# Design review: a minibinder against a bacterial HTH hxlR-type domain-containing protein

Target, an HTH hxlR-type domain-containing protein: MEKDLYGICPYVTAQKLLTGKWTLLIMYQLSLKKMRFNELQRALPSLTQATLTKQLRMMSDNGLIIRTVYDQIPPKVEYSLSELGERFQPVLNAIQEWGTEYIDFLKGKSS

Starting binder: SKKLAKKITKKVWKEAQENDYPFDPDYIDELYYLVAYYAKKYGGDEELIEETLKKLKKKAKKWLKENQ

The two are predicted to dock like this:
Amino acid sequence: MEKDLYGICPYVTAQKLLTGKWTLLIMYQLSLKKMRFNELQRALPSLTQATLTKQLRMMSDNGLIIRTVYDQIPPKVEYSLSELGERFQPVLNAIQEWGTEYIDFLKGKSS
Amino acid sequence: SKKLAKKITKKVWKEAQENDYPFDPDYIDELYYLVAYYAKKYGGDEELIEETLKKLKKKAKKWLKENQ
């Protein structure tokens, strides 16, 4: 039995959603508040506008975030976590805790 | 005209950018009413609007090809 375990194995499924370089950082920023495009850009200054656009489209297509367009001129566009994205918060917290420990490990390793 | 469409494209891009608009090529038609405002101001019609939206979409696609 060969196969892609996407949609079958929880680890394979989650891993595929998290493969983007910026996915965790964008999820973290949106866990703080709804944000407009340039707010996200300013929070992640090494991220180009073109890359941010692609990442946001992918995350919206995967059901993690919502793109909301307000009817005004020029249009206002905000990004927020979907309900599924909101339920990702415990994962973000666990990653932050583990990542902090690993950073301490790296500091003890340096030089 | 093509010259006028280029002028409106520059103005619309600047105003939308100042409003943190994300410039996704698939959603460029969201800028329709801003483009229409300038087209009407310059005496243009739907052809000018359509031409300008095409230029905006092309400009947005160029941004998507950036690697950084």

All structures and effects described here are computed predictions, and none has been checked by experiment.

(1) The binder variant p.Glu15Leu/p.Tyr27Trp/p.Gln68Leu scores below the starting design. Loop residue Tyr27 originally lies against target Arg67, while Glu15 and Gln68 only graze target Pro74 and Thr48, respectively. The larger tryptophan may fit poorly, but the variant cannot be placed reliably on the target, so its new contacts are unknown.

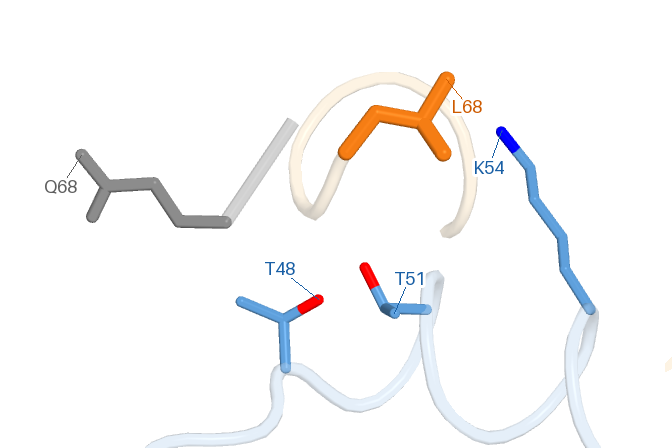
Binder mutation p.Gln68Leu, overlaid on the earlier pose, with the old side chain gray, the new one orange, and target Thr48, Thr51 and Lys54 blue. Each close-up shows one of several predicted models, with close polar atoms joined by dashes; the text follows the consensus of the predictions, so the two can differ.

(2) Also made from the start, p.Tyr21Ala/p.Asp24Asn/p.Leu64Pro/p.Glu66Gln is predicted to impair binding severely. It removes the ring that covers target Pro75 and Val77 and the charge that pairs with target Arg57. Proline may also distort helix 3, where Leu64 meets target Thr53. No dependable complex emerges, and any of these changes could be responsible.

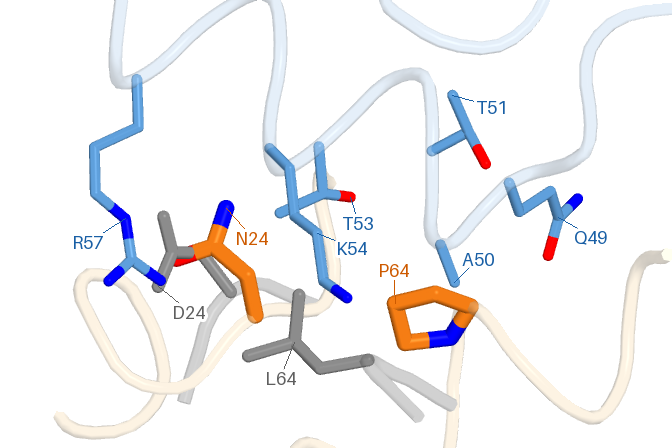
Mutations p.Asp24Asn/p.Leu64Pro, overlaid on the earlier pose, near target Gln49, Thr53 and Arg57.

(3) With p.Asp20Ser/p.Leu31Asn, the binder scores far below the start. Asp20 sits against target Arg36 and hydrogen-bonds to target Asn38, and Leu31 in helix 2 touches target Pro75. Serine is shorter and uncharged, and asparagine is polar, so both sites plausibly suffer, although the new arrangement is uncertain.

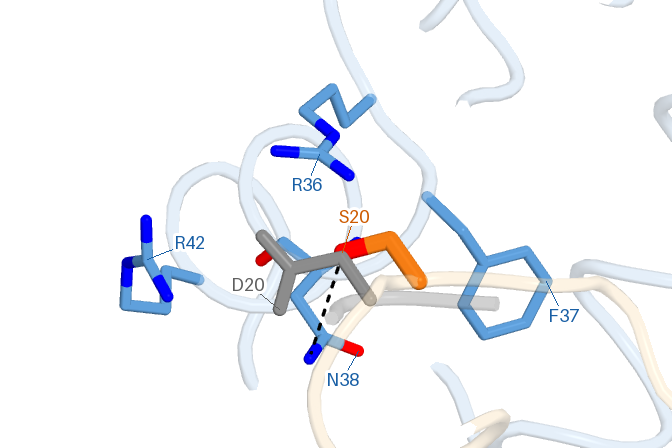
Mutation p.Asp20Ser beside target Arg36, Phe37, Asn38 and Arg42.

(4) The combination p.Asp20Tyr/p.Tyr27Asp/p.Gln68His is predicted to impair binding, leaving the start as the best design so far. A bulky ring replaces the small acid beside target Arg36 and Asn38. Asp27 could in principle pair with target Arg67, but there is no trustworthy placement to support that idea.

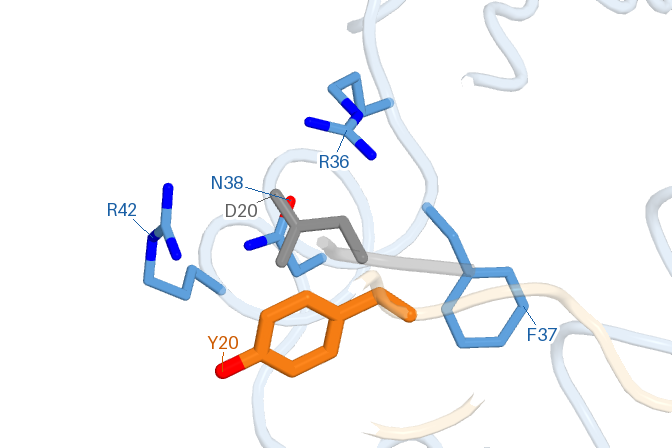
Mutation p.Asp20Tyr with target Arg36, Phe37, Asn38 and Arg42.

(5) Variant p.Asn19Ala/p.Tyr27Arg scores above the start, and both mutations are carried forward. In helix 1, Asn19 hydrogen-bonds to the backbone of target Pro74 and Pro75. Ala19 gives up those bonds, still touches Pro74, and bonds to target Arg36 through its own backbone. The smaller side chain may let the adjoining loop settle, since binder Asp20 now forms a salt bridge with Arg36. Arg27 keeps the contact with target Arg67 but brings positive charge near both it and target Arg57, so its contacts do not explain the gain.

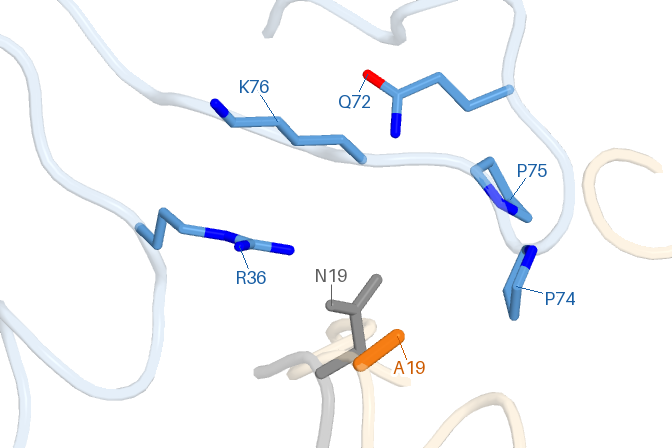
Mutation p.Asn19Ala among target Arg36, Pro74 and Pro75.

(6) Adding p.Tyr21Asn/p.Pro22Leu is predicted to impair binding greatly. Tyr21 and Pro22 together cover a nonpolar patch formed by target Phe37, Pro75 and Val77. Asparagine offers less surface and leucine lacks proline's backbone restraint, which may be why no clear binding mode remains.

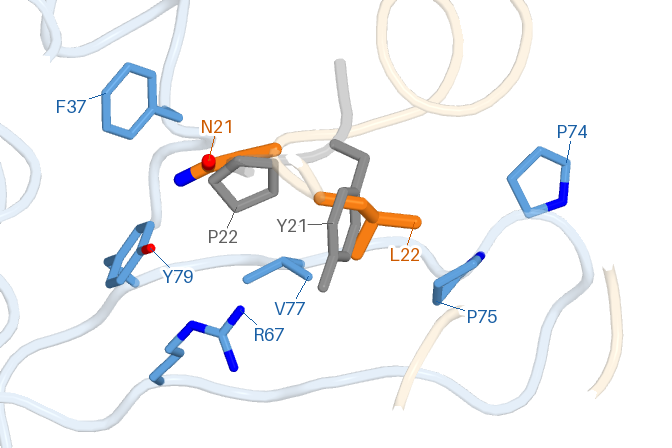
Mutations p.Tyr21Asn/p.Pro22Leu, overlaid on the earlier pose, with target Phe37, Pro75 and Val77.

(7) Variant p.Asp20Ala/p.Asp24Ile/p.Asp26Lys scores far below the best design so far. All three loop aspartates form salt bridges, Asp20 with target Arg36 and the others with target Arg57. The variant's position is unresolved, but removing these acids and adding a lysine probably spoils the charge match with this basic surface.

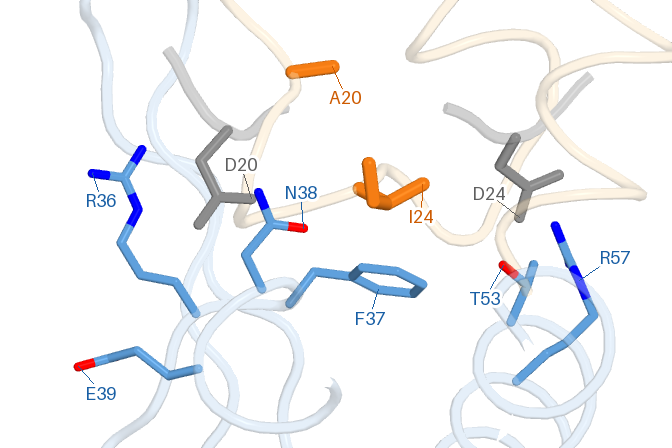
Mutations p.Asp20Ala/p.Asp24Ile, overlaid on the earlier pose, with target Arg36, Asn38, Thr53 and Arg57.

(8) Introducing p.Ala19Tyr/p.Asp24Met/p.Glu30Arg is predicted to impair binding sharply. Methionine cannot replace the salt bridge to target Arg57, and Arg30 reverses the charge that pairs helix 2 with target Arg67. Tyrosine may also crowd the space by target Arg36 and Pro74. Without a reliable complex, these remain inferences.

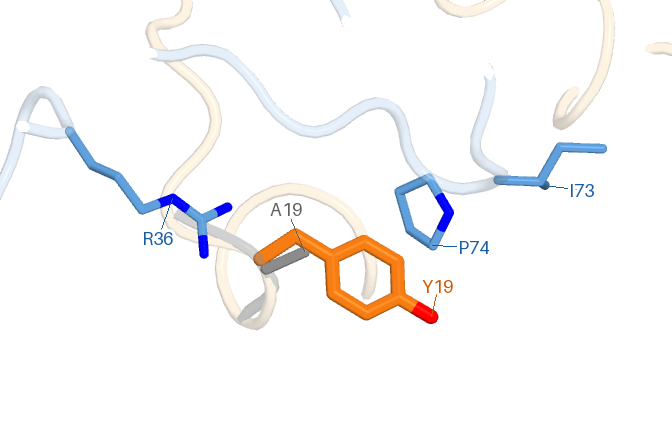
Mutation p.Ala19Tyr, overlaid on the earlier pose, near target Arg36, Ile73 and Pro74.

(9) The set p.Asp26Glu/p.Tyr33Gln/p.Lys55Glu is predicted to improve binding and is kept. The longer Glu26 retains the salt bridge to target Arg57 and now also lies against that residue. Gln33 touches target Ile73 as the tyrosine does, and position 55 makes no lasting contact either way. Elsewhere, binder Arg27 is no longer close to Arg57, while Asp20 loses its salt bridge to target Arg36. A better fit around Arg57 is a plausible cause, though no mutation is isolated.

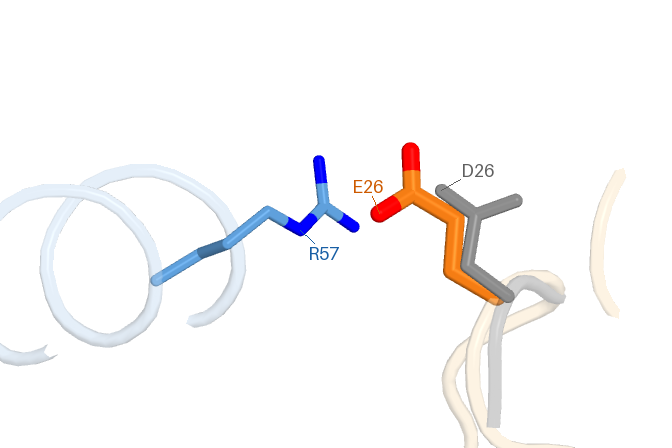
Mutation p.Asp26Glu beside target Arg57.

(10) Variant p.Ala16Gly/p.Leu34Tyr/p.Lys59Phe/p.Gln68Glu scores above variant 9 and becomes the best design so far. In helix 2, Leu34 reaches target Ile73 and Pro74, and Tyr34 extends this to Pro75, in keeping with the tendency of aromatic rings to stack on prolines. Asp20 regains its salt bridge to target Arg36 and a bond to the backbone of target Asn38. The other mutations may contribute, but their contacts are unchanged: Gly16 skims target Pro74, Phe59 has no stable partner, and Glu68 rests on target Ala50.

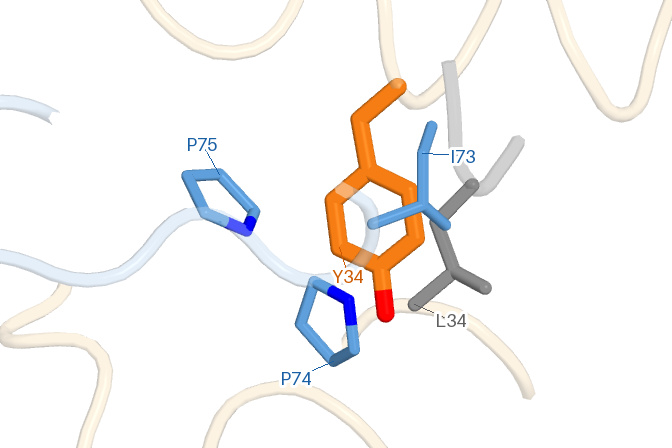
Mutation p.Leu34Tyr against target Ile73, Pro74 and Pro75.

(11) With p.Phe23Ile/p.Tyr37Phe/p.Lys41Gln, the binder scores about level with variant 10, which stays in place. Phe37 meets target Ile73 just as Tyr37 does, Ile23 loses a marginal contact with target Thr53, and position 41 stays off the interface. Binder Gln17 and Pro22 gain contacts with target Gln49, but Pro22 leaves target Val77 and binder Asn67 loses a backbone bond to target Ala50. These shifts may cancel.

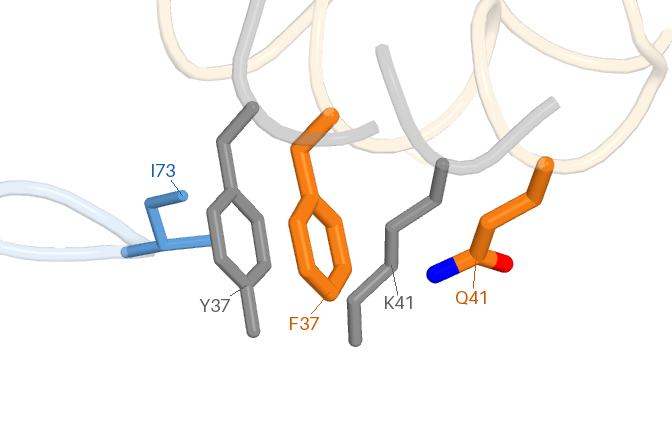
Mutations p.Tyr37Phe/p.Lys41Gln with target Ile73.

(12) Variant p.Asp20Glu/p.Arg27Lys/p.Gln33Phe is predicted to impair binding strongly. Glu20 still touches target Asn38 but loses the hydrogen bonds to it, and pairs with target Arg42 in place of Arg36. Lys27 remains against target Arg67, and Phe33 loses a faint contact with target Ile73. The changes at position 20 suggest that side-chain length matters there as well as charge.

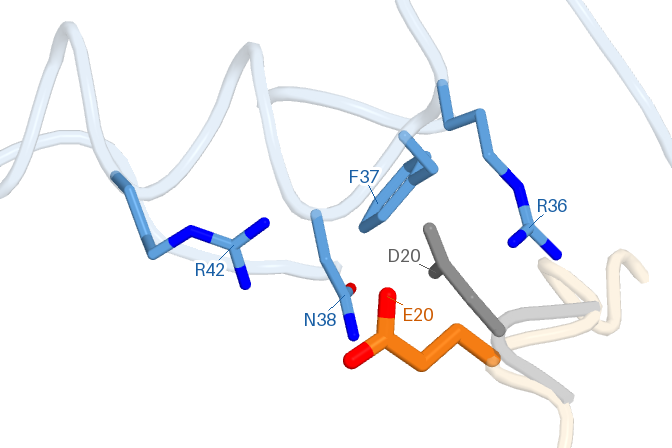
Mutation p.Asp20Glu among target Arg36, Phe37, Asn38 and Arg42.

(13) The combination p.Leu31Pro/p.Gln33Asn/p.Tyr37Phe leaves predicted binding essentially unchanged and is not kept. Asn33 trades a glancing contact with target Ile73 for a hydrogen bond to target Asp71, Pro31 gives up a light touch on target Pro75, and Phe37 stays on Ile73. Binder Glu15 gains contact with target Pro74, and the Pro22 backbone bonds to target Arg67. The contacts do not explain why these additions bring no benefit.

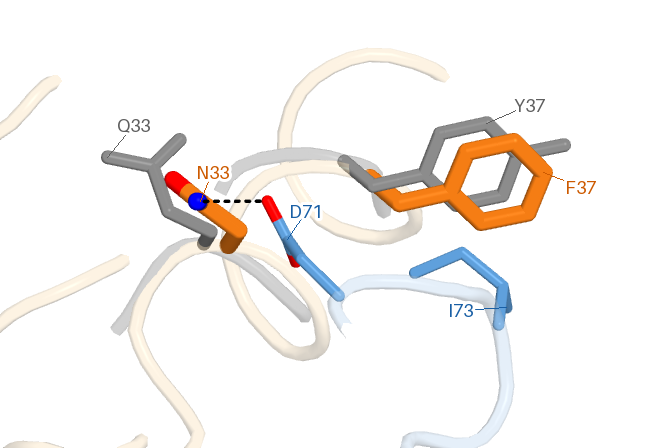
Mutations p.Gln33Asn/p.Tyr37Phe near target Asp71 and Ile73.

(14) Variant p.Phe23Ile/p.Leu31Pro/p.Gln33Asn scores above variant 10 and is carried forward. Asn33 again bonds to target Asp71, while Ile23 and Pro31 make no lasting contact. Binder Glu15 meets target Pro74, and Gln17 and Pro22 engage target Gln49. In exchange, Pro22 leaves target Val77, Leu64 leaves target Thr53, and Asn67 loses its bond to target Ala50. Each mutation also appears in a neutral variant containing p.Tyr37Phe, so either the three work together or keeping Tyr37 may matter.

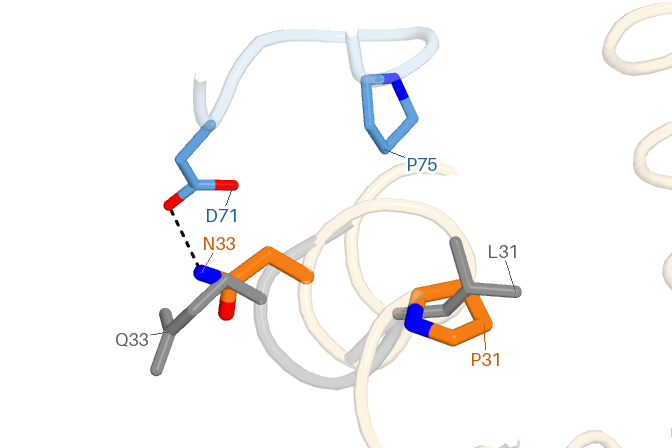
Mutations p.Leu31Pro/p.Gln33Asn with target Asp71 and Pro75.

(15) Adding p.Glu15Gln/p.Tyr21Phe/p.Glu26Lys/p.Leu64Phe is predicted to impair binding heavily. Gln15 loses target Pro74, whereas Phe21 still covers target Pro75 and Val77. Lys26 stays against target Arg57, now with the same charge, and position 64 shifts from target Gln49 and Ala50 to Ala50, Thr53 and Lys54. Asp20 also loses its backbone bond to target Arg36, and Glu30 leaves target Val69. Repulsion at position 26 is a reasonable suspect, though the missing tyrosine hydroxyl or the other mutations could contribute.

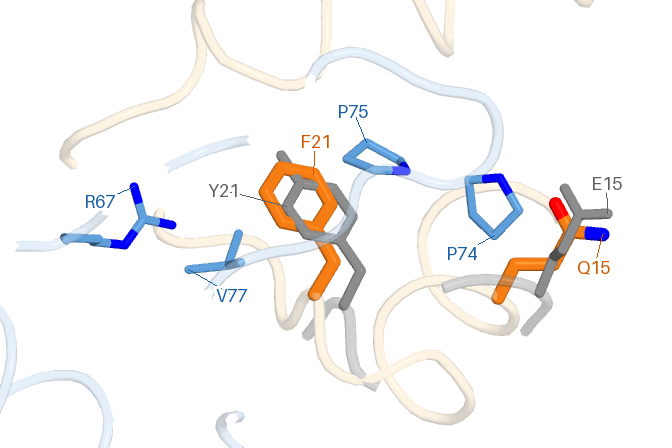
Mutations p.Glu15Gln/p.Tyr21Phe with target Arg67, Pro74, Pro75 and Val77.

(16) Variant p.Ala19Ser/p.Asp20Glu/p.Asp24Ala/p.Glu26Gln scores far below the best design so far. It adds a hydroxyl beside target Pro74, lengthens the acid fitted to target Arg36 and Asn38, and neutralizes both acids facing target Arg57. No convincing complex results, probably because several loop anchors are disturbed at once.

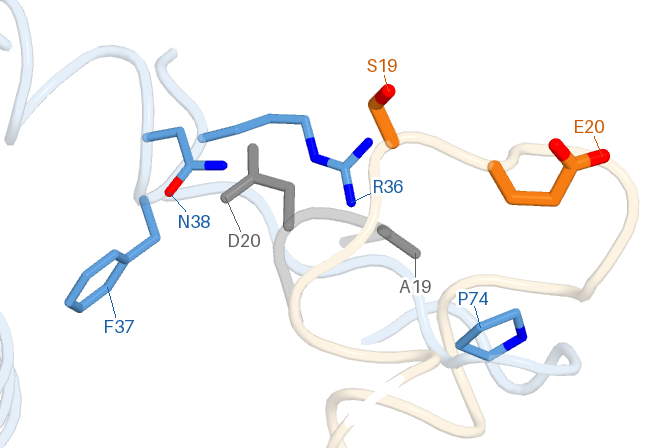
Mutations p.Ala19Ser/p.Asp20Glu, overlaid on the earlier pose, with target Arg36, Asn38 and Pro74.

The best design overall is variant 14, which builds on variants 5, 9 and 10. It scores far above the start, and its interface is predicted with confidence.

Final binder: SKKLAKKITKKVWKEGQEADYPIDPERIDEPYNYVAYYAKKYGGDEELIEETLKELKKFAKKWLKENE

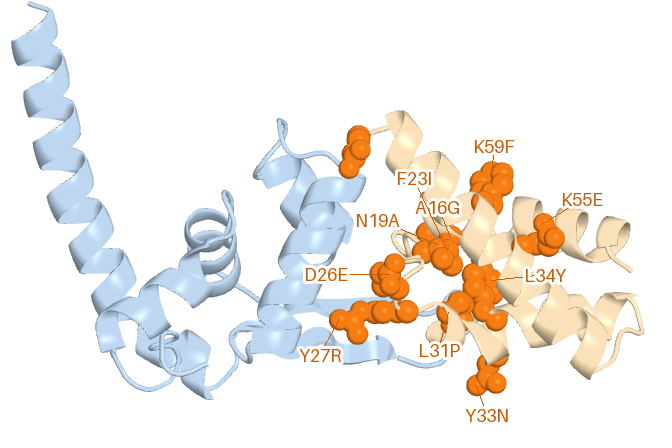
The whole final complex, with the target pale blue, the binder pale orange and side chains that differ from the start as orange spheres.

Against this target, the predictions favor an acidic binder loop with a nonpolar centre. Asp20 engages target Arg36 and Asn38, while Asp24 and an acid at position 26 face target Arg57. Between them, Tyr21 covers target Pro75 and Val77, and Pro22 rests on target Phe37. A small residue such as alanine appears to suit position 19.

In helix 2, the favored design pairs Glu30 with target Arg67, offers the short polar Asn33 to target Asp71, and sets Tyr34 and Tyr37 against the target stretch from Ile73 to Pro75. Near the binder's end, the nonpolar Trp63 and Leu64 rest on target Gln49, and Glu68 pairs with target Lys54.

The predictions argue against replacing Asp20, even with glutamate, against losing Tyr21 or the charge of Asp24, and against positive residues at positions 26 and 30. Every variant carries several mutations, so these preferences are inferred from combinations and are best supported at positions 20, 21 and 24, where the pattern recurs with varied replacements.